Biochemist: The target is a DUF6894 family protein from Novosphingobium sp. G106, or possibly one domain of it.

Target sequence: MPQYFFNLYNDITAIDDDGSEWADDAAALEQVVLAAREVTSARVLAGHIDLKHHIIVLAENGQTVGTVAFGDAVTVIK

Starting nanobody: QVQLVESGGGSVQAGGSLRLSCAASGSIYSIKTMAWFRQAPGKGREGVAVIGSSTNYADAVKGRFTISQDNAKNTLYLQMNSLKPEDTAMYYCAASDEPYSLLGFGLKQLYDYWGQGTQVTVSS

Co-folded model of the target and the binder:
């Protein structure tokens, strides 16, 4: 299975050195959407949210597959 | 403010089993994610298993290692079965105040607290 790297840009910058295997680009991006929702839910419990924080998905060759902003992972309804 | 102390390391022959423990103390109720990392000689530290709201494993250990917690004693475990010489490494316990269980695998910078490690040696 192809290998992907998930680099987190939240309150900190965390670079994924190890990577993980996913069936394709779509599967890797879906995992990142779920991960962004996990972090966002904890931030909401703490009383805040920064929708501009994001995760960048890289393929094994270093090419950017996509960027998932926390605001893209959720729908905010006023 | 969190201390992590690993134990249970040792030497075994290939095919053997070990159970690692990580005792957490201090301000432990804020911890949302715990993980095991390992570092072989001459290599970088790599993720082994993570537990939080979900559980994930490195491909190299899937089906052989099991991460678990004893919430009553605030202890993290790693049951290592069918050990191979390639599993020889220093094993580290790590913890984070954030719920990174869906991302925390392999992302060392997400962990604020680290143990000092326990050596696992698997001979052929």
């Amino acid at each position: 299975m192809p290998q992907y790297f998930f680099n987190l840009y939240n309150d900190i910058t965390a670079i994924d050195d190890d990577g993980s295997e996913w069936a394709d680009d779509a599967a890797a991006l879906e995992q990142v959407v779920l991960a962004a929702r996990e972090v966002t839910s904890a931030r909401v419990l703490a009383g805040h949210i920064d929708l501009k924080h994001h995760i960048i998905v890289l393929a094994e060759n270093g090419q950017t597959v996509g960027t998932v902003a926390f605001g893209d992972a959720v729908t905010v309804i006023k | 403010q969190v201390q992590l102390v690993e134990s249970g390391g040792g030497s075994v022959q290939a095919g053997g089993s070990l159970r690692l423990s990580c005792a957490a103390s201090g301000s432990i109720y804020s911890i949302k994610t715990m993980a095991w990392f390992r570092q072989a000689p001459g290599k970088g530290r790599e993720g082994v298993a993570v537990i939080g709201s979900s559980t994930n494993y490195a491909d190299a250990v899937k089906g052989r290692f099991t991460i678990s917690q004893d919430n009553a004693k605030n202890t993290l475990y790693l049951q290592m079965n069918s050990l191979k010489p390639e599993d020889t490494a220093m094993y580290y316990c790590a913890a984070s105040d954030e719920p990174y269980s869906l991302l925390g695998f392999g992302l060392k910078q997400l962990y604020d607290y680290w143990g000092q490690g326990t050596q696992v040696t698997v001979s052929s």

What is the site like?

Structural biologist: A target helix presents Gln31, Leu34, Ala35 and Glu38 beside hydrophobic strand residues, including Phe6, Leu8, Ala14 and Ile55. Nearby loops carry acidic Asp17, Asp18 and Glu21. The nanobody, numbered sequentially, engages mainly through CDR3, which includes positions 98 to 110. Every structure and outcome here is computed, not measured. Each candidate is compared with the reference, the best design so far.

Biochemist: How do L102R and L107W in CDR3 affect the bound state?

Structural biologist: They are predicted to stabilise it, and this candidate becomes the reference. Leu107 touched only target Asp16; tryptophan also reaches Phe6, Leu8, Ala14 and Ile55, and hydrogen-bonds to the Phe6 backbone. Arg102 keeps leucine's packing against target Leu34 and Ala35. The large ring plausibly fills the hydrophobic patch better, though either change could contribute.

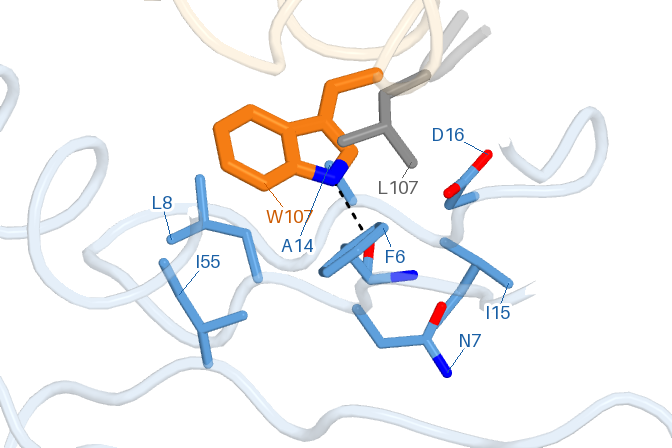
L107W beside target Phe6, Leu8, Ala14 and Ile55, with the old side chain gray, the new one orange and target residues blue. These views use one predicted model apiece and draw its polar contacts as dashes; the description keeps to bonds found in a majority of the models.

Biochemist: Suppose I claim that P99E leaves binding about the same. True or false?

Structural biologist: False; predicted binding improves, so Glu99 stays. Proline lay against target Val39 and Ala42. Glutamate lies against Glu38 instead, an unfavorable charge pairing, and binder Ser53 loses its hydrogen bond to that residue. Binder Glu98 and Leu110 pick up packing, but the contacts don't really explain the gain.

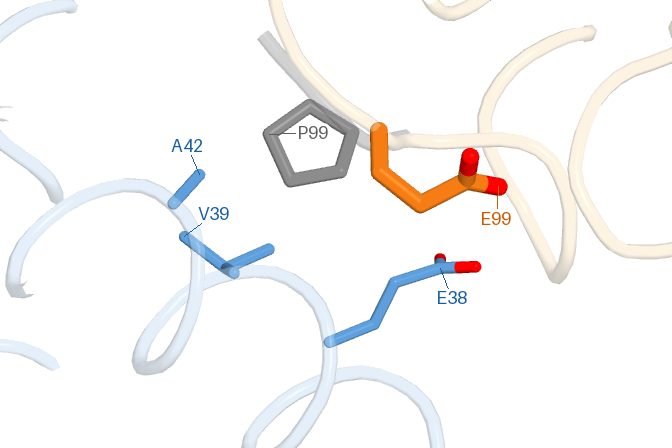
P99E with target Glu38, Val39 and Ala42.

Biochemist: What do E98Q, Y100N and Q109M do to binding?

Structural biologist: Positive, in the prediction, and all are carried forward. Gln98 still touches target Ala42 but gives up the Arg43 salt bridge, and Asn100 loses tyrosine's contact with Val39. Met109 adds target Ile12 to Ala14, while binder Arg102 gains a salt bridge with Glu38. Shedding negative charge may suit this acidic surface, but no change can be credited alone.

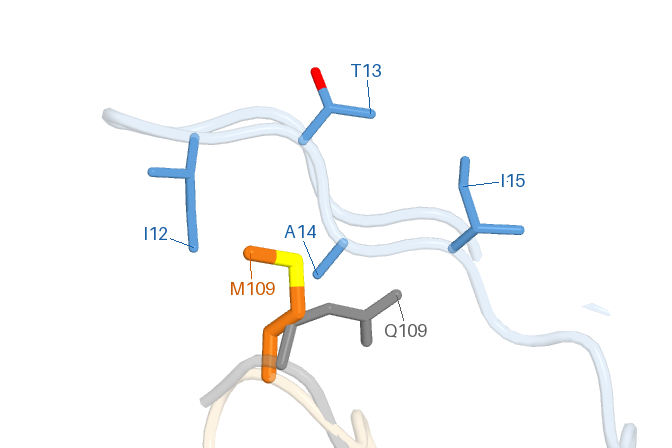
Q109M with target Ile12, Thr13, Ala14 and Ile15.

Biochemist: How does the complex respond to L103I with M109Q?

Structural biologist: It is strongly destabilised in the model, so the reference stands. Isoleucine keeps target Phe6 and Ala35 but trades Gln31 for Val32, and Gln109 loses Ile12. Branching nearer the backbone may fit poorly at 103, although the two effects aren't separated.

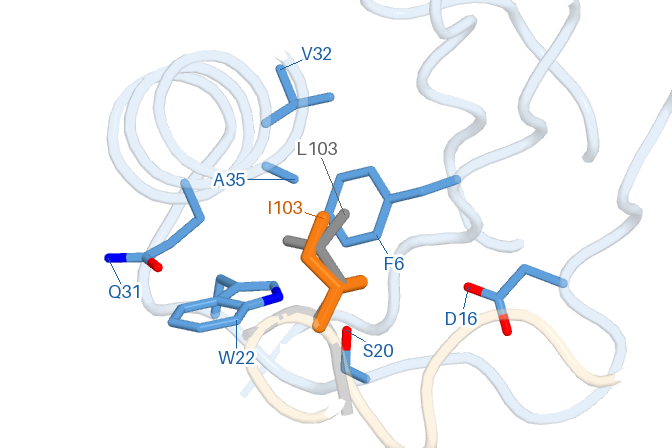
L103I among target Phe6, Gln31, Val32 and Ala35.

Biochemist: True or false: D59R with M109Q binds about as well as the reference?

Structural biologist: False; it is predicted to bind better and becomes the reference. In CDR2, Asp59 sat near the like charge of target Glu21, and arginine turns that into a salt bridge. Gln109 here retains both Ile12 and Ala14. Glutamine is thus tolerated, which points toward Ile103 as the previous candidate's problem.

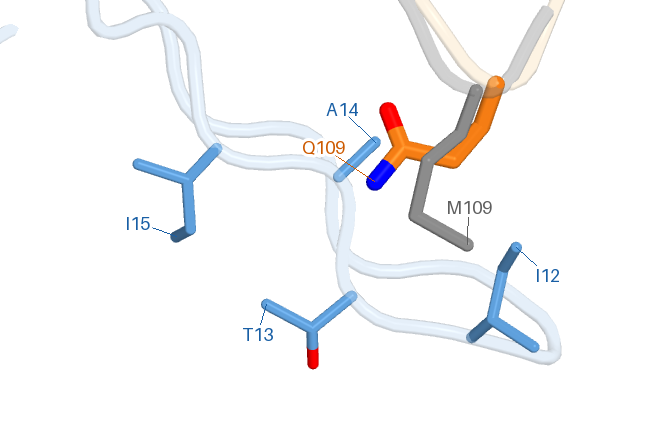
M109Q with target Ile12, Thr13, Ala14 and Ile15.

Biochemist: A verdict on the effect of R102P and L103M?

Structural biologist: Negative, with a large predicted loss. Arg102 hydrogen-bonded to target Gln31, paired with Glu38 and lay across Leu34 and Ala35; proline only grazes the surface. Met103 keeps Phe6 and Ala35 and gains a backbone hydrogen bond to Ser20, but loses Gln31 and Val32. The grip on the helix probably suffers, and neither change is kept.

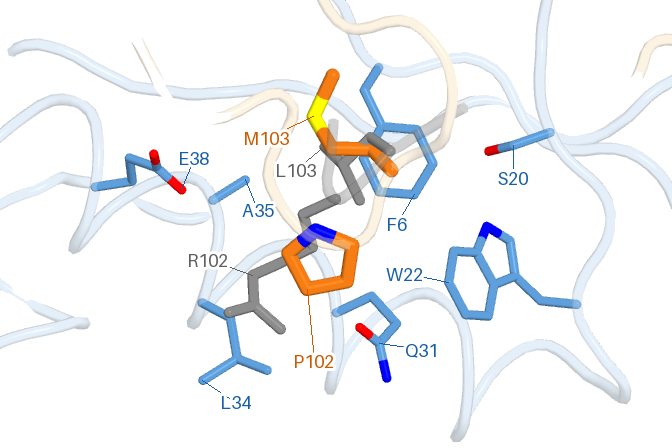
R102P and L103M near target Phe6, Ser20, Gln31, Leu34 and Glu38.

Biochemist: What happens to the bound state with R102H and L110D?

Structural biologist: It is predicted to be much less stable, so both are dropped. Histidine still covers target Leu34 and Ala35, without the Gln31 hydrogen bond or Glu38 salt bridge. Leu110 only brushed target Leu8 and Val39; aspartate finds no lasting partner, and its charge may be unwelcome near them.

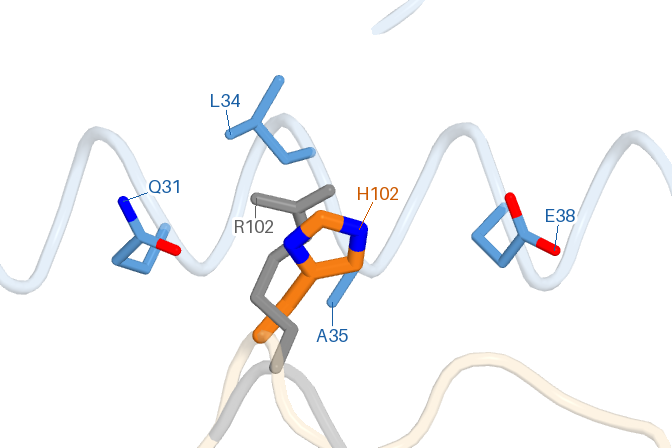
R102H with target Gln31, Leu34, Ala35 and Glu38.

Biochemist: Is it true that R102I with K108N roughly matches the reference?

Structural biologist: No; its modelled binding is far worse, and it is set aside. Ile102 touches target Ala35 and Glu38 but loses arginine's polar interactions. Lys108 formed salt bridges with target Asp17 and Asp18, whereas asparagine makes no persistent contact. Both changes remove positive charge facing acidic residues, a likely cost.

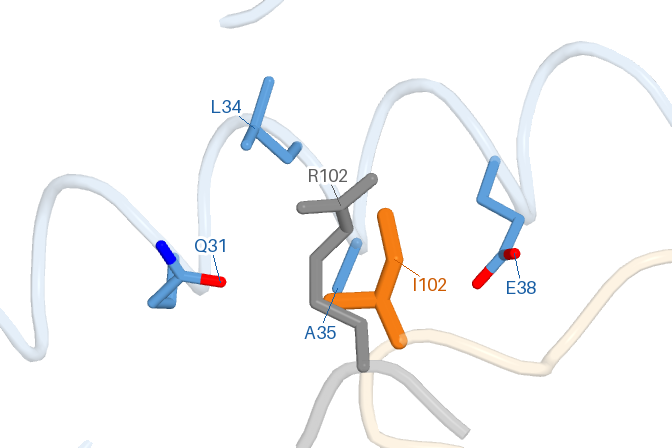
R102I with target Gln31, Leu34, Ala35 and Glu38.

Biochemist: And the effect of W107F?

Structural biologist: Negative, by a wide predicted margin, so tryptophan stays. Phenylalanine packs against target Phe6, Leu8, Ala14 and Ile55, but no longer reaches Val39 and has no ring NH to donate to the Phe6 backbone. This change comes alone, so an aromatic ring by itself appears insufficient.

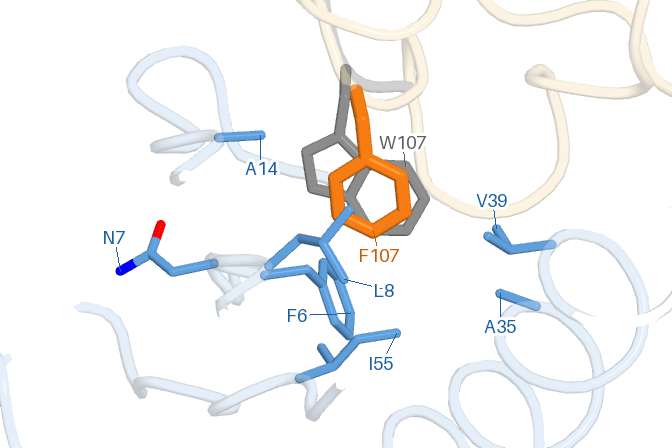
W107F among target Phe6, Leu8, Ala14, Val39 and Ile55.

Biochemist: How would you describe the bound state with R102H, K108E and Q109W?

Structural biologist: Severely destabilised in the prediction, and the reference holds. No reliable binding arrangement emerges, so I can't describe new contacts. The changes remove the side chains that paired with target Glu38, Asp17 and Asp18, and add bulk where glutamine met Ile12 and Ala14. Glu108 could well repel those aspartates.

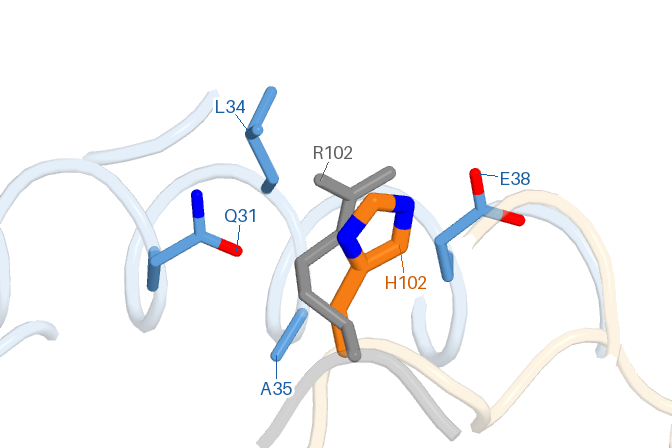
R102H with target Gln31, Leu34, Ala35 and Glu38.

Biochemist: My claim is that R59G and the reference bind about equally. True?

Structural biologist: True, as predicted, and the reference keeps Arg59. Glycine loses the salt bridge to target Glu21 and replaces it with nothing. That bridge therefore seems dispensable; the earlier gain may have owed more to removing Asp59, or to the accompanying M109Q.

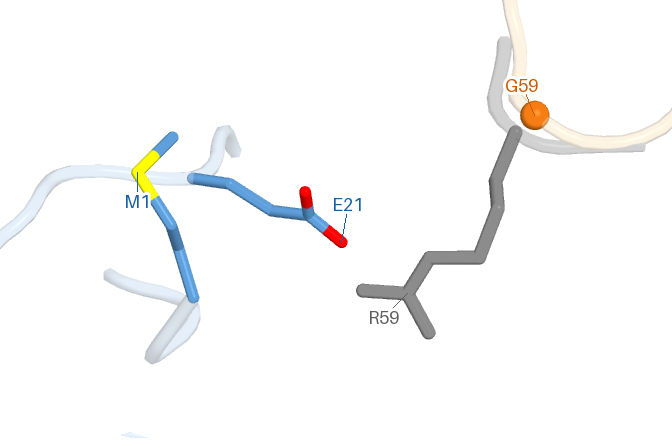
R59G with target Met1 and Glu21.

Biochemist: How would you sum up L103V with Q109V?

Structural biologist: Negative; predicted binding falls sharply, and neither is retained. Val103 holds target Phe6 and Ala35 but loses Gln31 and Val32, while Val109 keeps Ile12 and loses Ala14. Both side chains are shorter than those they replace and may leave gaps.

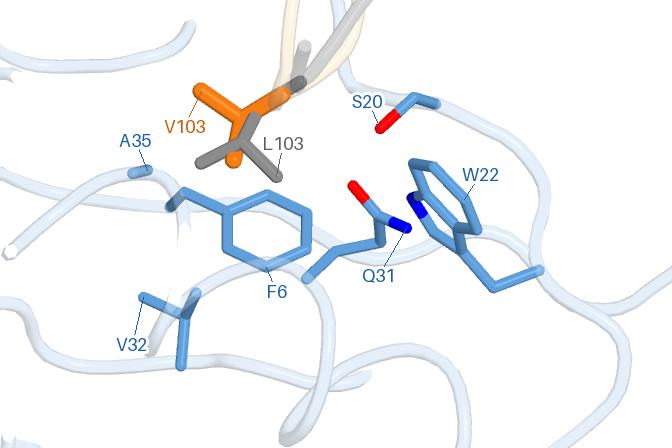
L103V among target Phe6, Gln31, Val32 and Ala35.

Biochemist: What is the impact of E99L, L103F and L110N on the complex?

Structural biologist: A large predicted destabilisation, leaving the reference unchanged. Leu99 removes the like-charge pairing with target Glu38 but scarcely touches it. Phe103 exchanges target Gln31 and Val32 for Asp16, and Asn110 loses leucine's light contacts. Binder Arg102 also loses its Gln31 hydrogen bond, so the bulkier ring may be disturbing its neighbor.

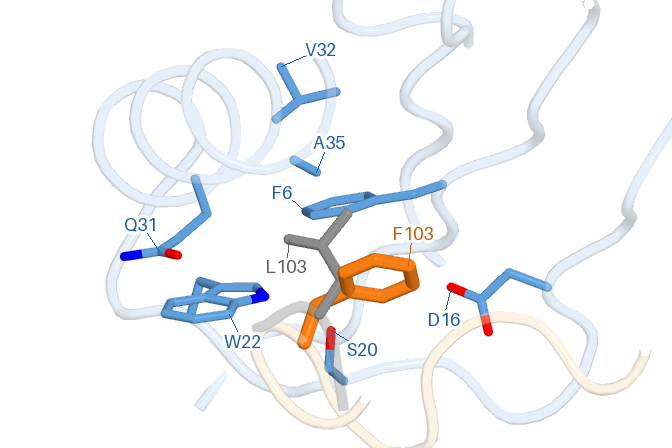
L103F among target Phe6, Asp16, Gln31, Val32 and Ala35.

Biochemist: True or false: L103N, W107M and L110I together make little difference?

Structural biologist: False; the candidate is expected to bind far worse and is discarded. The model cannot place it with confidence. Asparagine puts a polar group where leucine met target Phe6 and Val32, and methionine lacks tryptophan's broad ring and hydrogen-bond donor. Both are plausible costs, while the part played by Ile110, replacing a lightly touching leucine, is unclear.

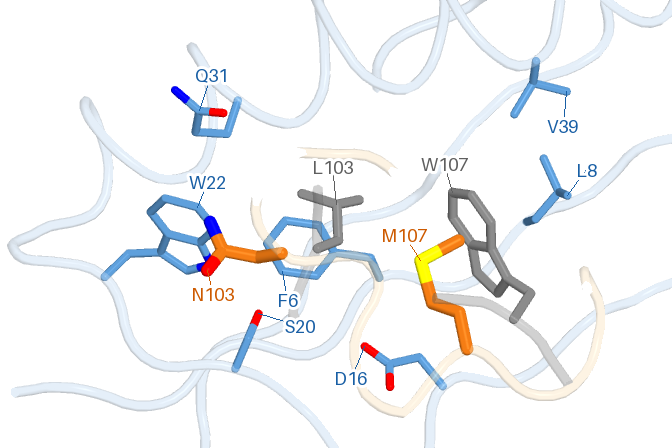
L103N and W107M, overlaid on the reference's pose, near target Phe6, Leu8, Gln31 and Val39.

Biochemist: Your verdict on L103F, G104N and F105L?

Structural biologist: Negative, and markedly so in the model, so none is kept. Phe103 retains leucine's partners this time, and Leu105 touches target Asp18 as phenylalanine did. Gly104 skimmed target Ser20; asparagine hydrogen-bonds to the Gly19 backbone. Yet binder Arg102 loses packing with Glu38, Trp107 with Val39, and Lys108 its Asp18 salt bridge. Added bulk or the lost glycine may shift the loop.

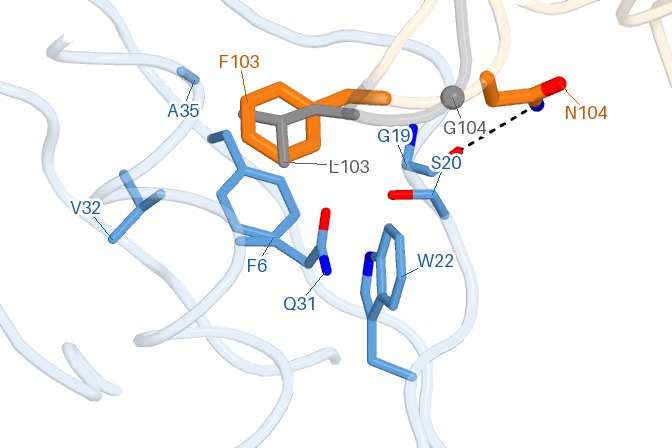
L103F and G104N near target Phe6, Gly19, Ser20, Gln31 and Ala35.

Biochemist: How does the bound state fare with R59M and W107L?

Structural biologist: It is greatly destabilised in the prediction, with no trustworthy pose, and the reference remains. Methionine cannot pair with target Glu21, but glycine showed that loss to be tolerable. The likelier cause is Leu107, which lacks tryptophan's reach across the strands and its hydrogen bond to target Phe6.

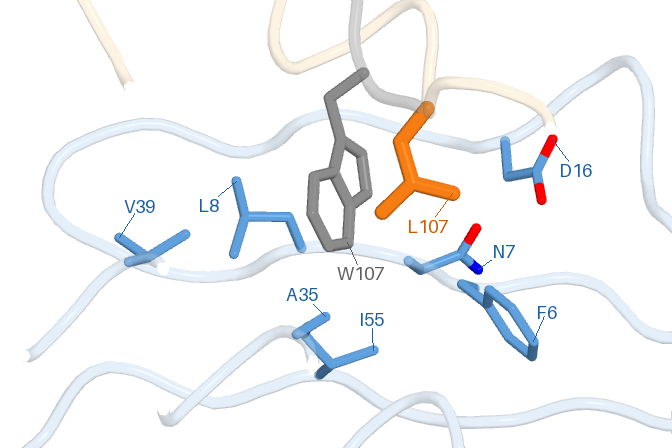
W107L among target Phe6, Leu8, Asp16, Val39 and Ile55.

Biochemist: Suppose R102I with G104V binds about like the reference. True or false?

Structural biologist: False; computed binding is much weaker, and both are dropped. Arginine's contacts along the target helix dwindle to a glancing touch on Glu38. Val104 loses glycine's slight contact with target Ser20 and may restrict the loop, though the changes can't be weighed separately.

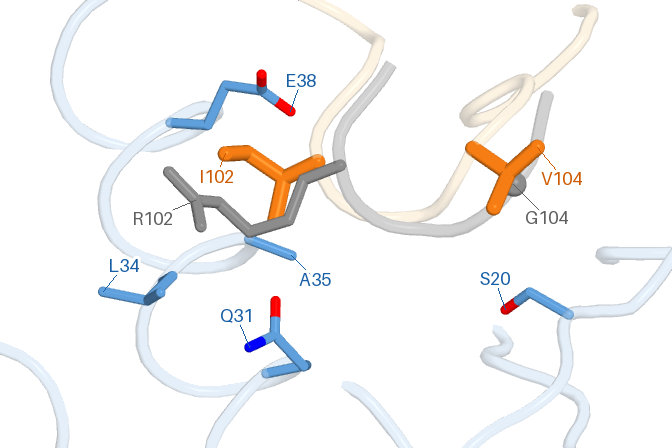
R102I and G104V near target Ser20, Gln31, Leu34, Ala35 and Glu38.

Biochemist: Which design comes out best overall?

Structural biologist: The one carrying D59R, E98Q, P99E, Y100N, L102R and L107W, with position 109 back at glutamine. It is predicted to bind far better than the start, with a confidently modelled interface.

Final nanobody: QVQLVESGGGSVQAGGSLRLSCAASGSIYSIKTMAWFRQAPGKGREGVAVIGSSTNYARAVKGRFTISQDNAKNTLYLQMNSLKPEDTAMYYCAASDQENSRLGFGWKQLYDYWGQGTQVTVSS

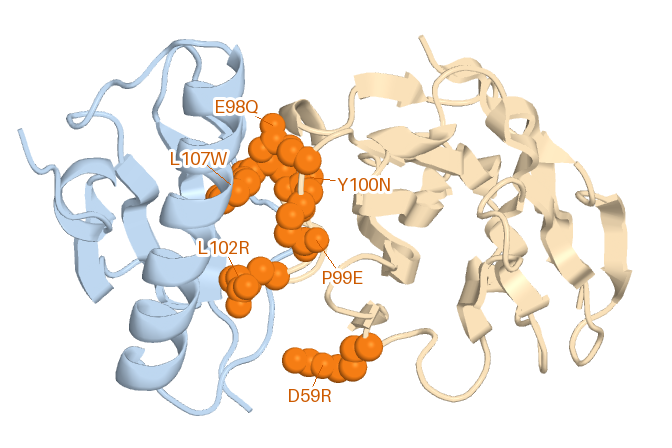
The final complex, with the target pale blue, the binder pale orange and side chains that differ from the start as orange spheres.

Biochemist: So what does this target want from a binder?

Structural biologist: The predictions favor a hydrophobic center flanked by positive charge. Binder position 107 is the clearest case: tryptophan covers the strand residues and hydrogen-bonds to the target's Phe6 backbone. At 103 they favor leucine, fitting between target Phe6 and the helix. Arg102 suits the helix, combining packing with polar bonds to Gln31 and Glu38, and Lys108 complements Asp17 and Asp18. Glutamate beats proline at 99 for unclear reasons, while 59 accepts arginine or glycine.

They argue against smaller side chains at 107, other shapes or polarity at 103, removing the positive charges at 102 and 108, and replacing Gly104 or Leu110. Apart from 107, those cautions rest on combined changes and are less certain.